User: The target is a flavodoxin family protein from Clostridium botulinum: MDGRNLLIKKIVALTGGPRKSGNSNCMAYSFVAVAQNNGFDVTRFDTAFMHIRVCHACNQCFSKEKACIFDDNFNKIVQNLLDADLIVIVFPVYWYIFPEQLKAAIDKMYSFFVAGKDFSGKQCVLIACREEKTTDTFTGVKFAYEKIIELMNCQSIVKF

The starting nanobody, numbered sequentially along its chain, is: QVQLQESGGGLVQPGGSLRLSCAASGSISSIIVIGWYRQDPGKGRELVALILRSGNTDYAGSVKGRFTISRDNAKNTVYLEMSSLKPEDTAVYYCNALKNIDRYIMAFFWGQGTQVTVSS

Predicted complex (target, then binder):
């Protein structure tokens, strides 16, 4: 399927792997390479190395022309997220859920909901990495993801 | 889900050839991408080659022109034909498959690996 026929041009990949050479990051590199070879504009943010601070629930999102008033590296990915047609989240499952560094970035995406930023029309996909062969490993992260995309009015798709 | 079994590794002289096989158990029709990766001890896994369900392929620059990935759907098997092998190609080679778990999530599945040694 040609992504241009679906009006998908810009893809943002958020990775959660804590090691640059780790298995989930290697998968993210493969995804980015394939997407770029197929004509997509792909930007990758490796959240584990961006020092994104935890959300303090201050409710001051976008009050000073930036998503978070703490002005950490989350604010550097905001425009790419707002411009994205497809958001891809690639990570290893840690304790049945997102790694903490990725989760900090996801927590701050709540700022878009607070500020009424329109995410309808964006598509999201979750790519999890685990060496175990059971599907119950993904049950918790799947449920959390479903509630997040429901709140953001973002469509989840599973095909490229 | 899907189990992947690599075979075909071994010892070969520089300039030689090998064919690696990755046999999949379970339904291969739901597999989006199958690829080969390689790993030196103490380092991360490096992409070597990918083949999509569509048949489209992609290669790492270091192997382009020497390696060919192909797929036999009847046998649920993906091959890596390696030629003009160099000592730098010595590694454990892993097969990997990206598969839909459901409409919300995909997952990667790894094989056990097969050793390729190019003696120098």

All structures and binding outcomes here are computed predictions, not laboratory measurements.

The first design is L52->F/F108->H. Binder L52, in CDR2, has no lasting target contact, while F108, in CDR3, lies against target M27 and I127 and forms a backbone hydrogen bond with A128. Is this variant predicted to bind more strongly or weakly than the start?

Advisor: More weakly, so the start remains the working design. No reliable pose emerges. Polar histidine may suit that greasy patch poorly, though either swap could be responsible.

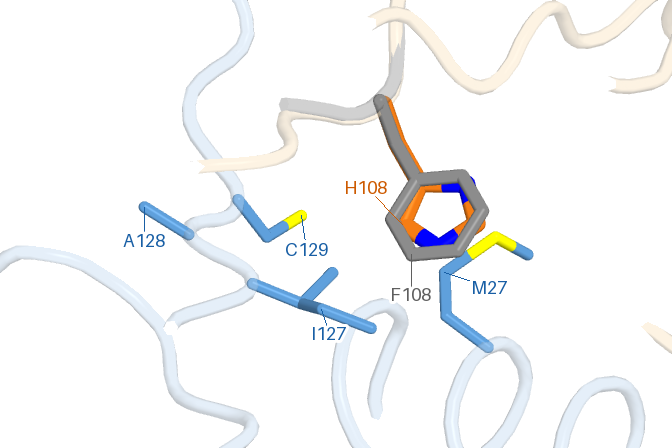
F108->H on the earlier pose, with the old side chain gray, the new one orange and target M27, I127 and A128 blue. These views use one predicted model apiece and draw its polar contacts as dashes; the text follows the consensus of the predictions, so the two can differ.

User: In N56->T/L98->R, CDR2's N56 has no regular partner, and CDR3's L98 grazes target I127 and F160. Does this leave predicted affinity intact?

Advisor: No, predicted affinity drops. The binder's placement is uncertain, but arginine would plausibly bring an unpaired charge among hydrophobic side chains.

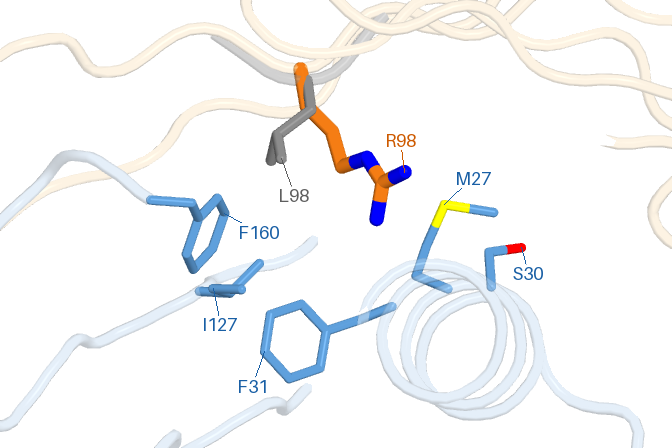
L98->R on the earlier pose, near target M27, F31, I127 and F160.

User: L52->R/N96->R changes the binder's unengaged L52 and CDR3's N96, which rests on target M27. Does modelled binding survive intact?

Advisor: No, it is predicted to weaken, with no dependable pose. A long, charged arginine may fit badly beside the methionine.

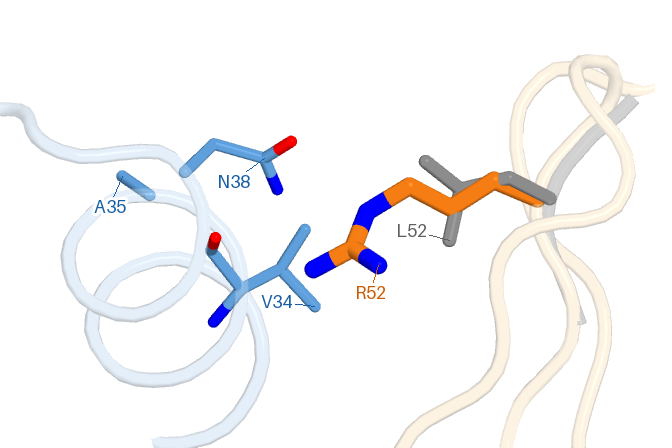
L52->R on the earlier pose, with target V34, A35 and N38.

User: L98->F/N100->G alters CDR3, where L98 brushes target I127 and F160 and N100 meets target V158. Is it a stronger or weaker predicted binder than the working design?

Advisor: Weaker, by prediction, and its contacts are unresolved. The ring could crowd the site, or glycine could make the loop too flexible.

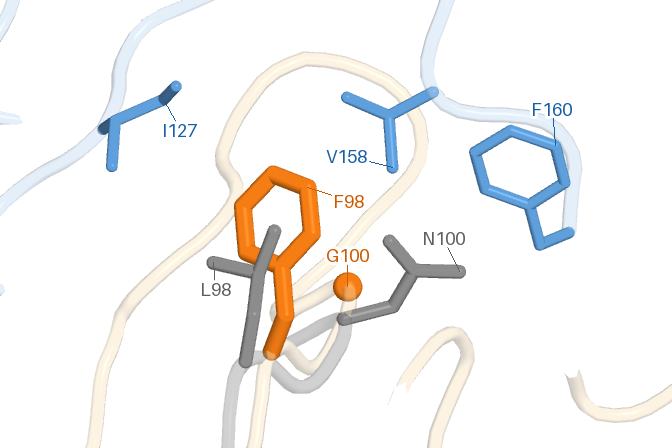
L98->F/N100->G with target I127, V158 and F160.

User: Consider D102->N/Y104->F, also in CDR3. D102 forms a salt bridge with target K142, and Y104 nestles against target Y145, E146, I149 and S156. Is computed affinity left intact?

Advisor: No, computed affinity drops, and no clear pose forms. Both swaps roughly preserve shape, which suggests that the aspartate's charge, the tyrosine's hydroxyl or both matter.

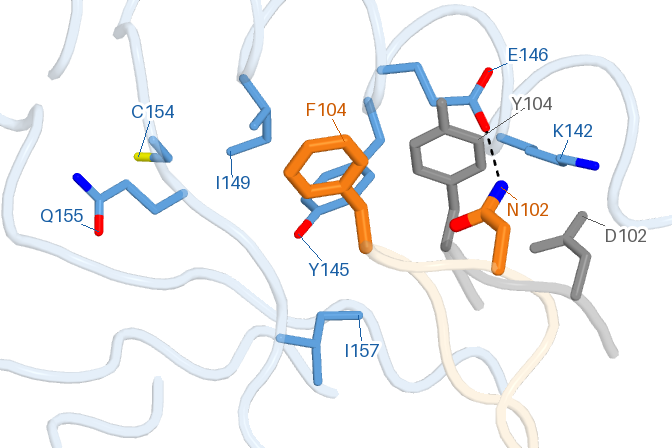
D102->N/Y104->F with target K142, Y145, E146 and I149.

User: L98->F/Y104->H replaces the leucine skimming target I127 and F160 and the tyrosine against the target's Y145 helix. Does predicted binding survive intact?

Advisor: No, predicted binding weakens. Without a trustworthy pose, one can only infer that histidine covers less of the helix, or that phenylalanine is too bulky.

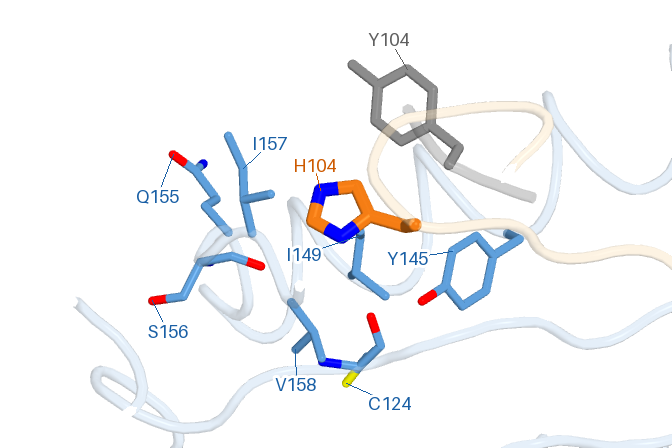
Y104->H with target Y145, I149 and S156.

User: R103->N/Y104->D changes that same tyrosine and its CDR3 neighbor R103, which only brushes the target's loop at S156, I157 and V158. Is binding expected to be stronger or weaker?

Advisor: It is expected to be weaker, so the start is still the working design. The new contacts are unclear, but a short aspartate probably forfeits aromatic packing and may repel target E146.

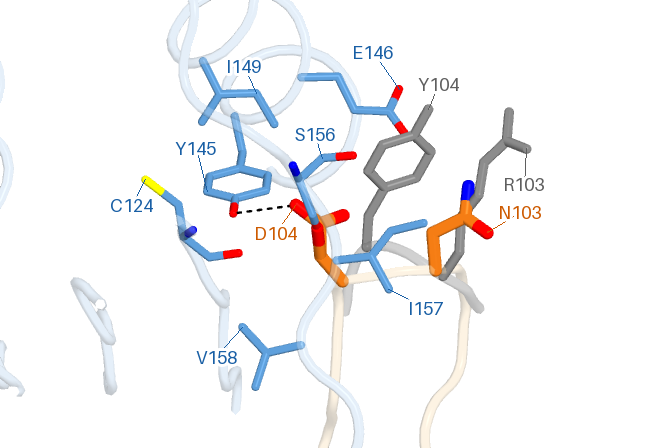
R103->N/Y104->D with target Y145, E146, I149 and S156 to V158.

User: L52->G/F108->G removes two binder side chains, one without a steady partner and one lying on target M27 and I127. Does that leave predicted affinity intact?

Advisor: No, predicted affinity actually increases, and greatly. This becomes the working design. G52 stays unengaged, while G108 only grazes target M27 and loses the backbone bond to A128. Binder V33 now meets target V34, and framework Y37 trades packing against target M27 for C26, also hydrogen bonding to its backbone. Binder N100 and M106 let go of target V158 and F160, respectively. Less bulk may let the nanobody resettle along the helix, though neither glycine can be credited alone.

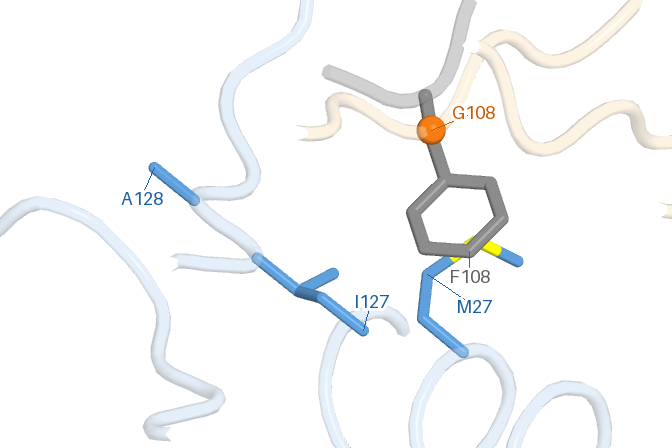
F108->G with target M27, I127 and A128.

User: Next is I101->P/G108->F. In the working design, CDR3's I101 leans on target F138, and G108 hardly reaches target M27. Does modelled binding survive intact?

Advisor: No, it weakens sharply in the prediction, with no settled pose. Restoring the ring may undo the new seating, and proline may distort CDR3.

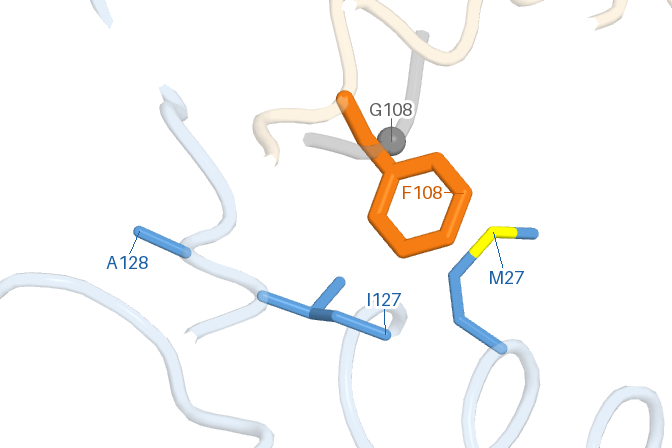
G108->F with target M27, I127 and A128.

User: What about L98->F/R103->Y? Binder L98 now sits against target M27, F31 and I127, while R103 still skims the target's S156 loop. Is predicted binding stronger or weaker than the working design's?

Advisor: Predicted binding is much weaker. The arrangement is uncertain, but a hollow that accommodates leucine may be too tight for a rigid ring.

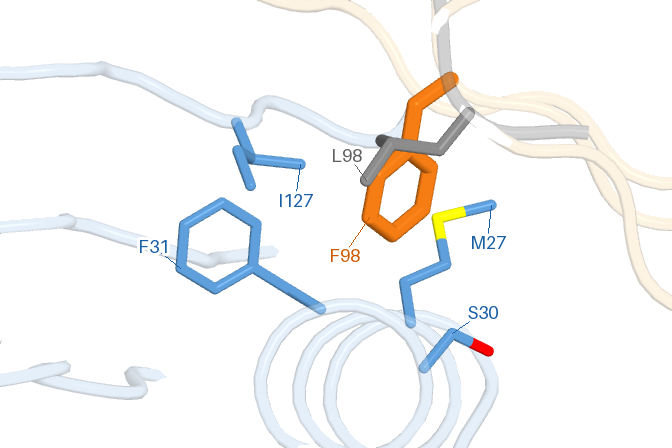
L98->F with target M27, S30, F31 and I127.

User: L50->T/R103->M changes CDR2's L50, which rests on target S30, and the lightly engaged binder R103. Does computed affinity stay intact?

Advisor: No, computed affinity falls steeply, and the binder cannot be placed reliably. Threonine may be too short to cover the helix. The arginine's faint contacts don't explain any part it plays.

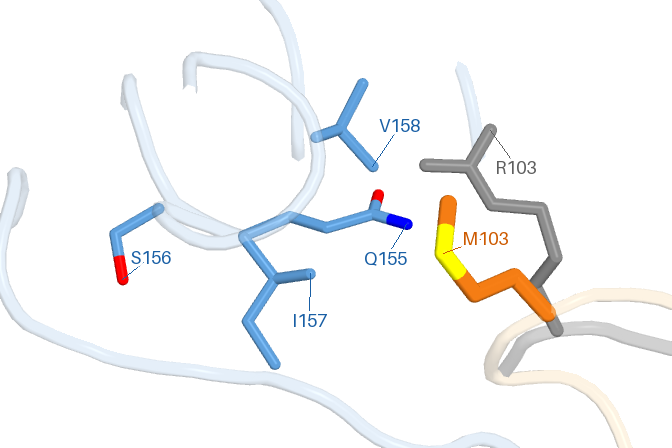
R103->M with target Q155 to V158.

User: In S54->D/Y104->P, CDR2's S54 just reaches target N38. Binder Y104 contacts target Y145, E146 and S156, hydrogen bonds to E146 and pairs backbones with L126. Does predicted binding survive intact?

Advisor: No, predicted binding weakens greatly, leaving no convincing pose. Proline lacks both the aromatic ring and a backbone NH, so it could disrupt packing and strand pairing together.

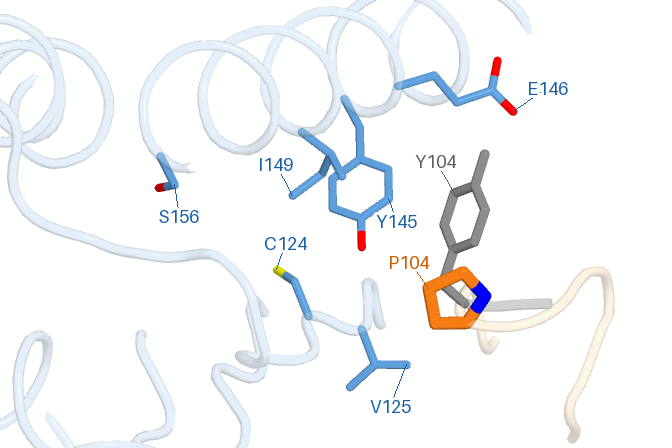
Y104->P with target V125, Y145, E146 and S156.

User: Take N96->I/M106->L. Binder N96 touches target M27. CDR3's M106 lies against target F31, V125 and I127, with backbone hydrogen bonds to L126 and A128. Is this a stronger or weaker predicted binder?

Advisor: Far weaker, by prediction. I96 still touches target M27, and L106 keeps the strand contacts but loses target F31. Binder L98 loses F31 too, and binder V33 and L47 leave target V34 and Y29, while framework R45 gains target N23 and C26. The binder seems to shift, perhaps because these side chains have unsuitable shapes for their sites.

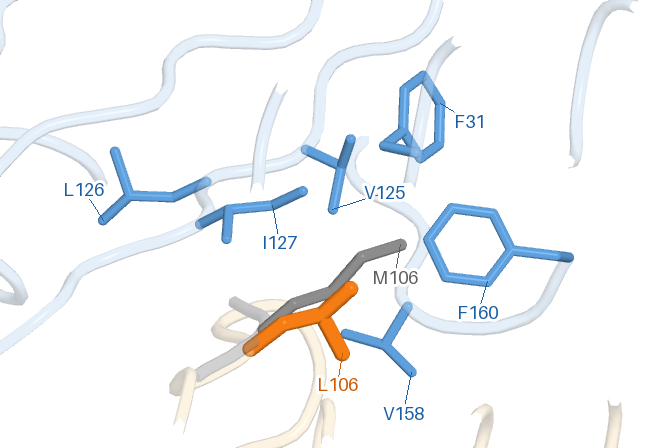
M106->L with target F31, V125, L126 and I127.

User: N96->T/L98->F replaces two binder residues on target M27, with L98 also meeting target F31 and I127. Does it leave modelled affinity intact?

Advisor: No, modelled affinity drops a long way, and the contacts are undetermined. Every design with F98 has lost ground, which points to crowding, although that swap never appears alone.

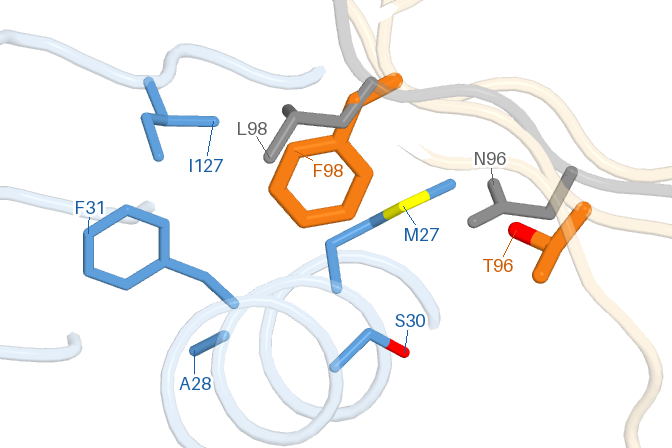
N96->T/L98->F with target M27, S30, F31 and I127.

User: S54->T/R103->L alters two glancing contacts, with target N38 and the target's S156 loop respectively. Does predicted binding survive intact?

Advisor: No, predicted binding weakens. T54 has no consistent partner, L103 grazes target I157 and V158, and binder M106 regains target F160. These small changes don't explain the decline.

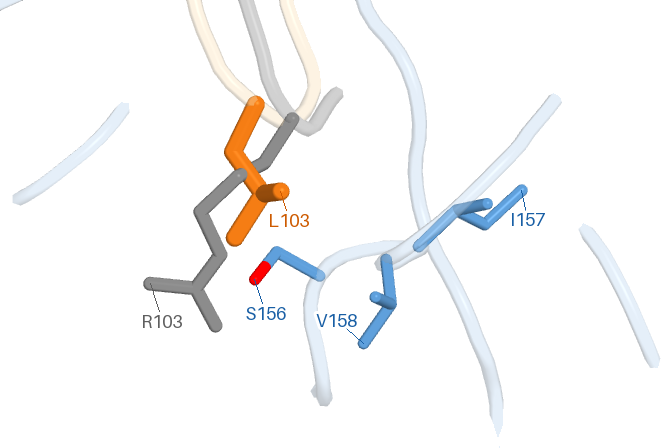
R103->L with target S156, I157 and V158.

User: In D102->Q/I105->D, binder D102 holds the salt bridge to target K142, and CDR3's I105 lies against target L126 and K142. Is binding expected to be stronger or weaker?

Advisor: It is expected to be much weaker, so the two-glycine working design stands. No firm pose appears. The likely costs are a lost charge pair and a carboxylate where nonpolar packing used to be.

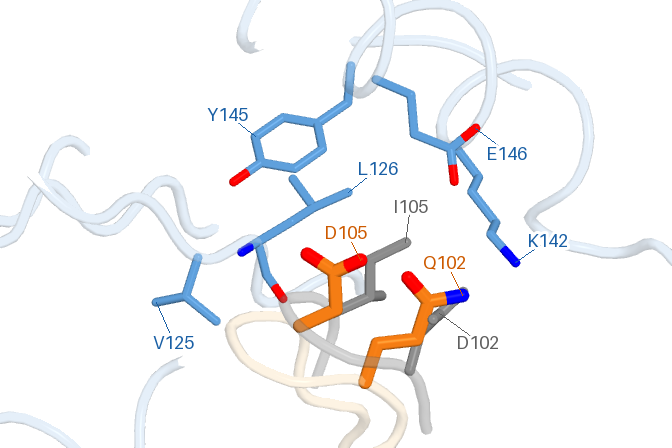
D102->Q/I105->D on the earlier pose, with target L126, K142 and Y145.

User: N96->L/M106->I replaces the asparagine on target M27 and the methionine on target F31, V125 and I127. Does it leave predicted affinity intact?

Advisor: No, predicted affinity actually rises by a wide margin, and both swaps join the working design. L96 rests on target M27, while I106 retains those packing partners and the backbone bonds. In CDR2, L50 now meets target Y29, and S54 and D58 hydrogen bond to target N38 and Y29, respectively. Binder L98 loses target I127, and framework W110 loses target M27. N96->I/M106->L has the same composition and fares far worse, so where each side chain branches probably matters, though the two positions' shares cannot be separated.

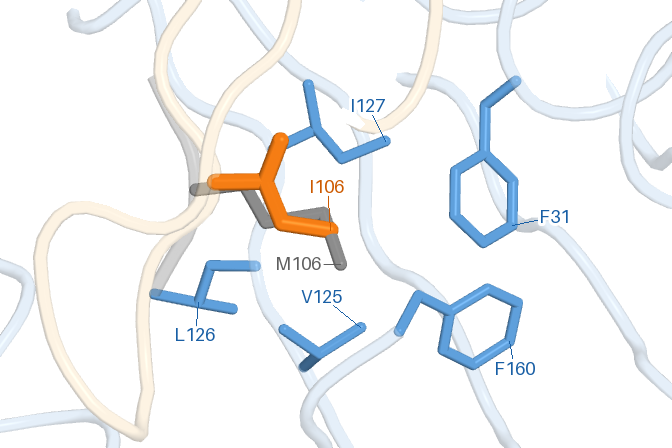
M106->I with target F31, V125, L126 and I127.

User: Which design is best overall?

Advisor: L52->G/N96->L/M106->I/F108->G, which has a confidently modelled interface and is predicted to bind far better than the start.

Its sequence is: QVQLQESGGGLVQPGGSLRLSCAASGSISSIIVIGWYRQDPGKGRELVALIGRSGNTDYAGSVKGRFTISRDNAKNTVYLEMSSLKPEDTAVYYCLALKNIDRYIIAGFWGQGTQVTVSS

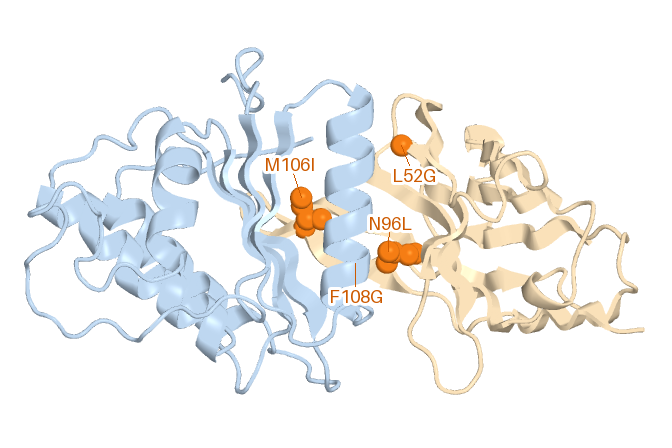
The final complex, with the target pale blue, the binder pale orange and side chains that differ from the start as orange spheres.

User: What does this target want from a binder?

Advisor: The predictions favor a CDR3 that pairs with the target's strand at L126 and A128, through the backbones of binder Y104 and I106. Around it, they favor aliphatic side chains of particular shapes: binder L96, L98 and I106 over target M27, F31, V125 and I127, and binder I101 and I105 by target F138. Tyrosine at binder 104 covers the target's Y145 helix, and aspartate at 102 pairs with target K142.

Along the target helix from N23 to N38, binder V33, Y37, L47, L50 and W110 supply packing, while polar S54, N56 and D58 add hydrogen bonds. Glycines at binder 52 and 108 are favored as a pair, and R103 is worth keeping although its contacts don't show why.

Because all swaps come in pairs, single-position lessons remain inferences. The predictions argue against bulk at binder 52 and 108, a ring or charge at 98, arginine or beta-branching at 96, leucine at 106, proline at 101, a neutral 102, an acidic 105 and replacing Y104.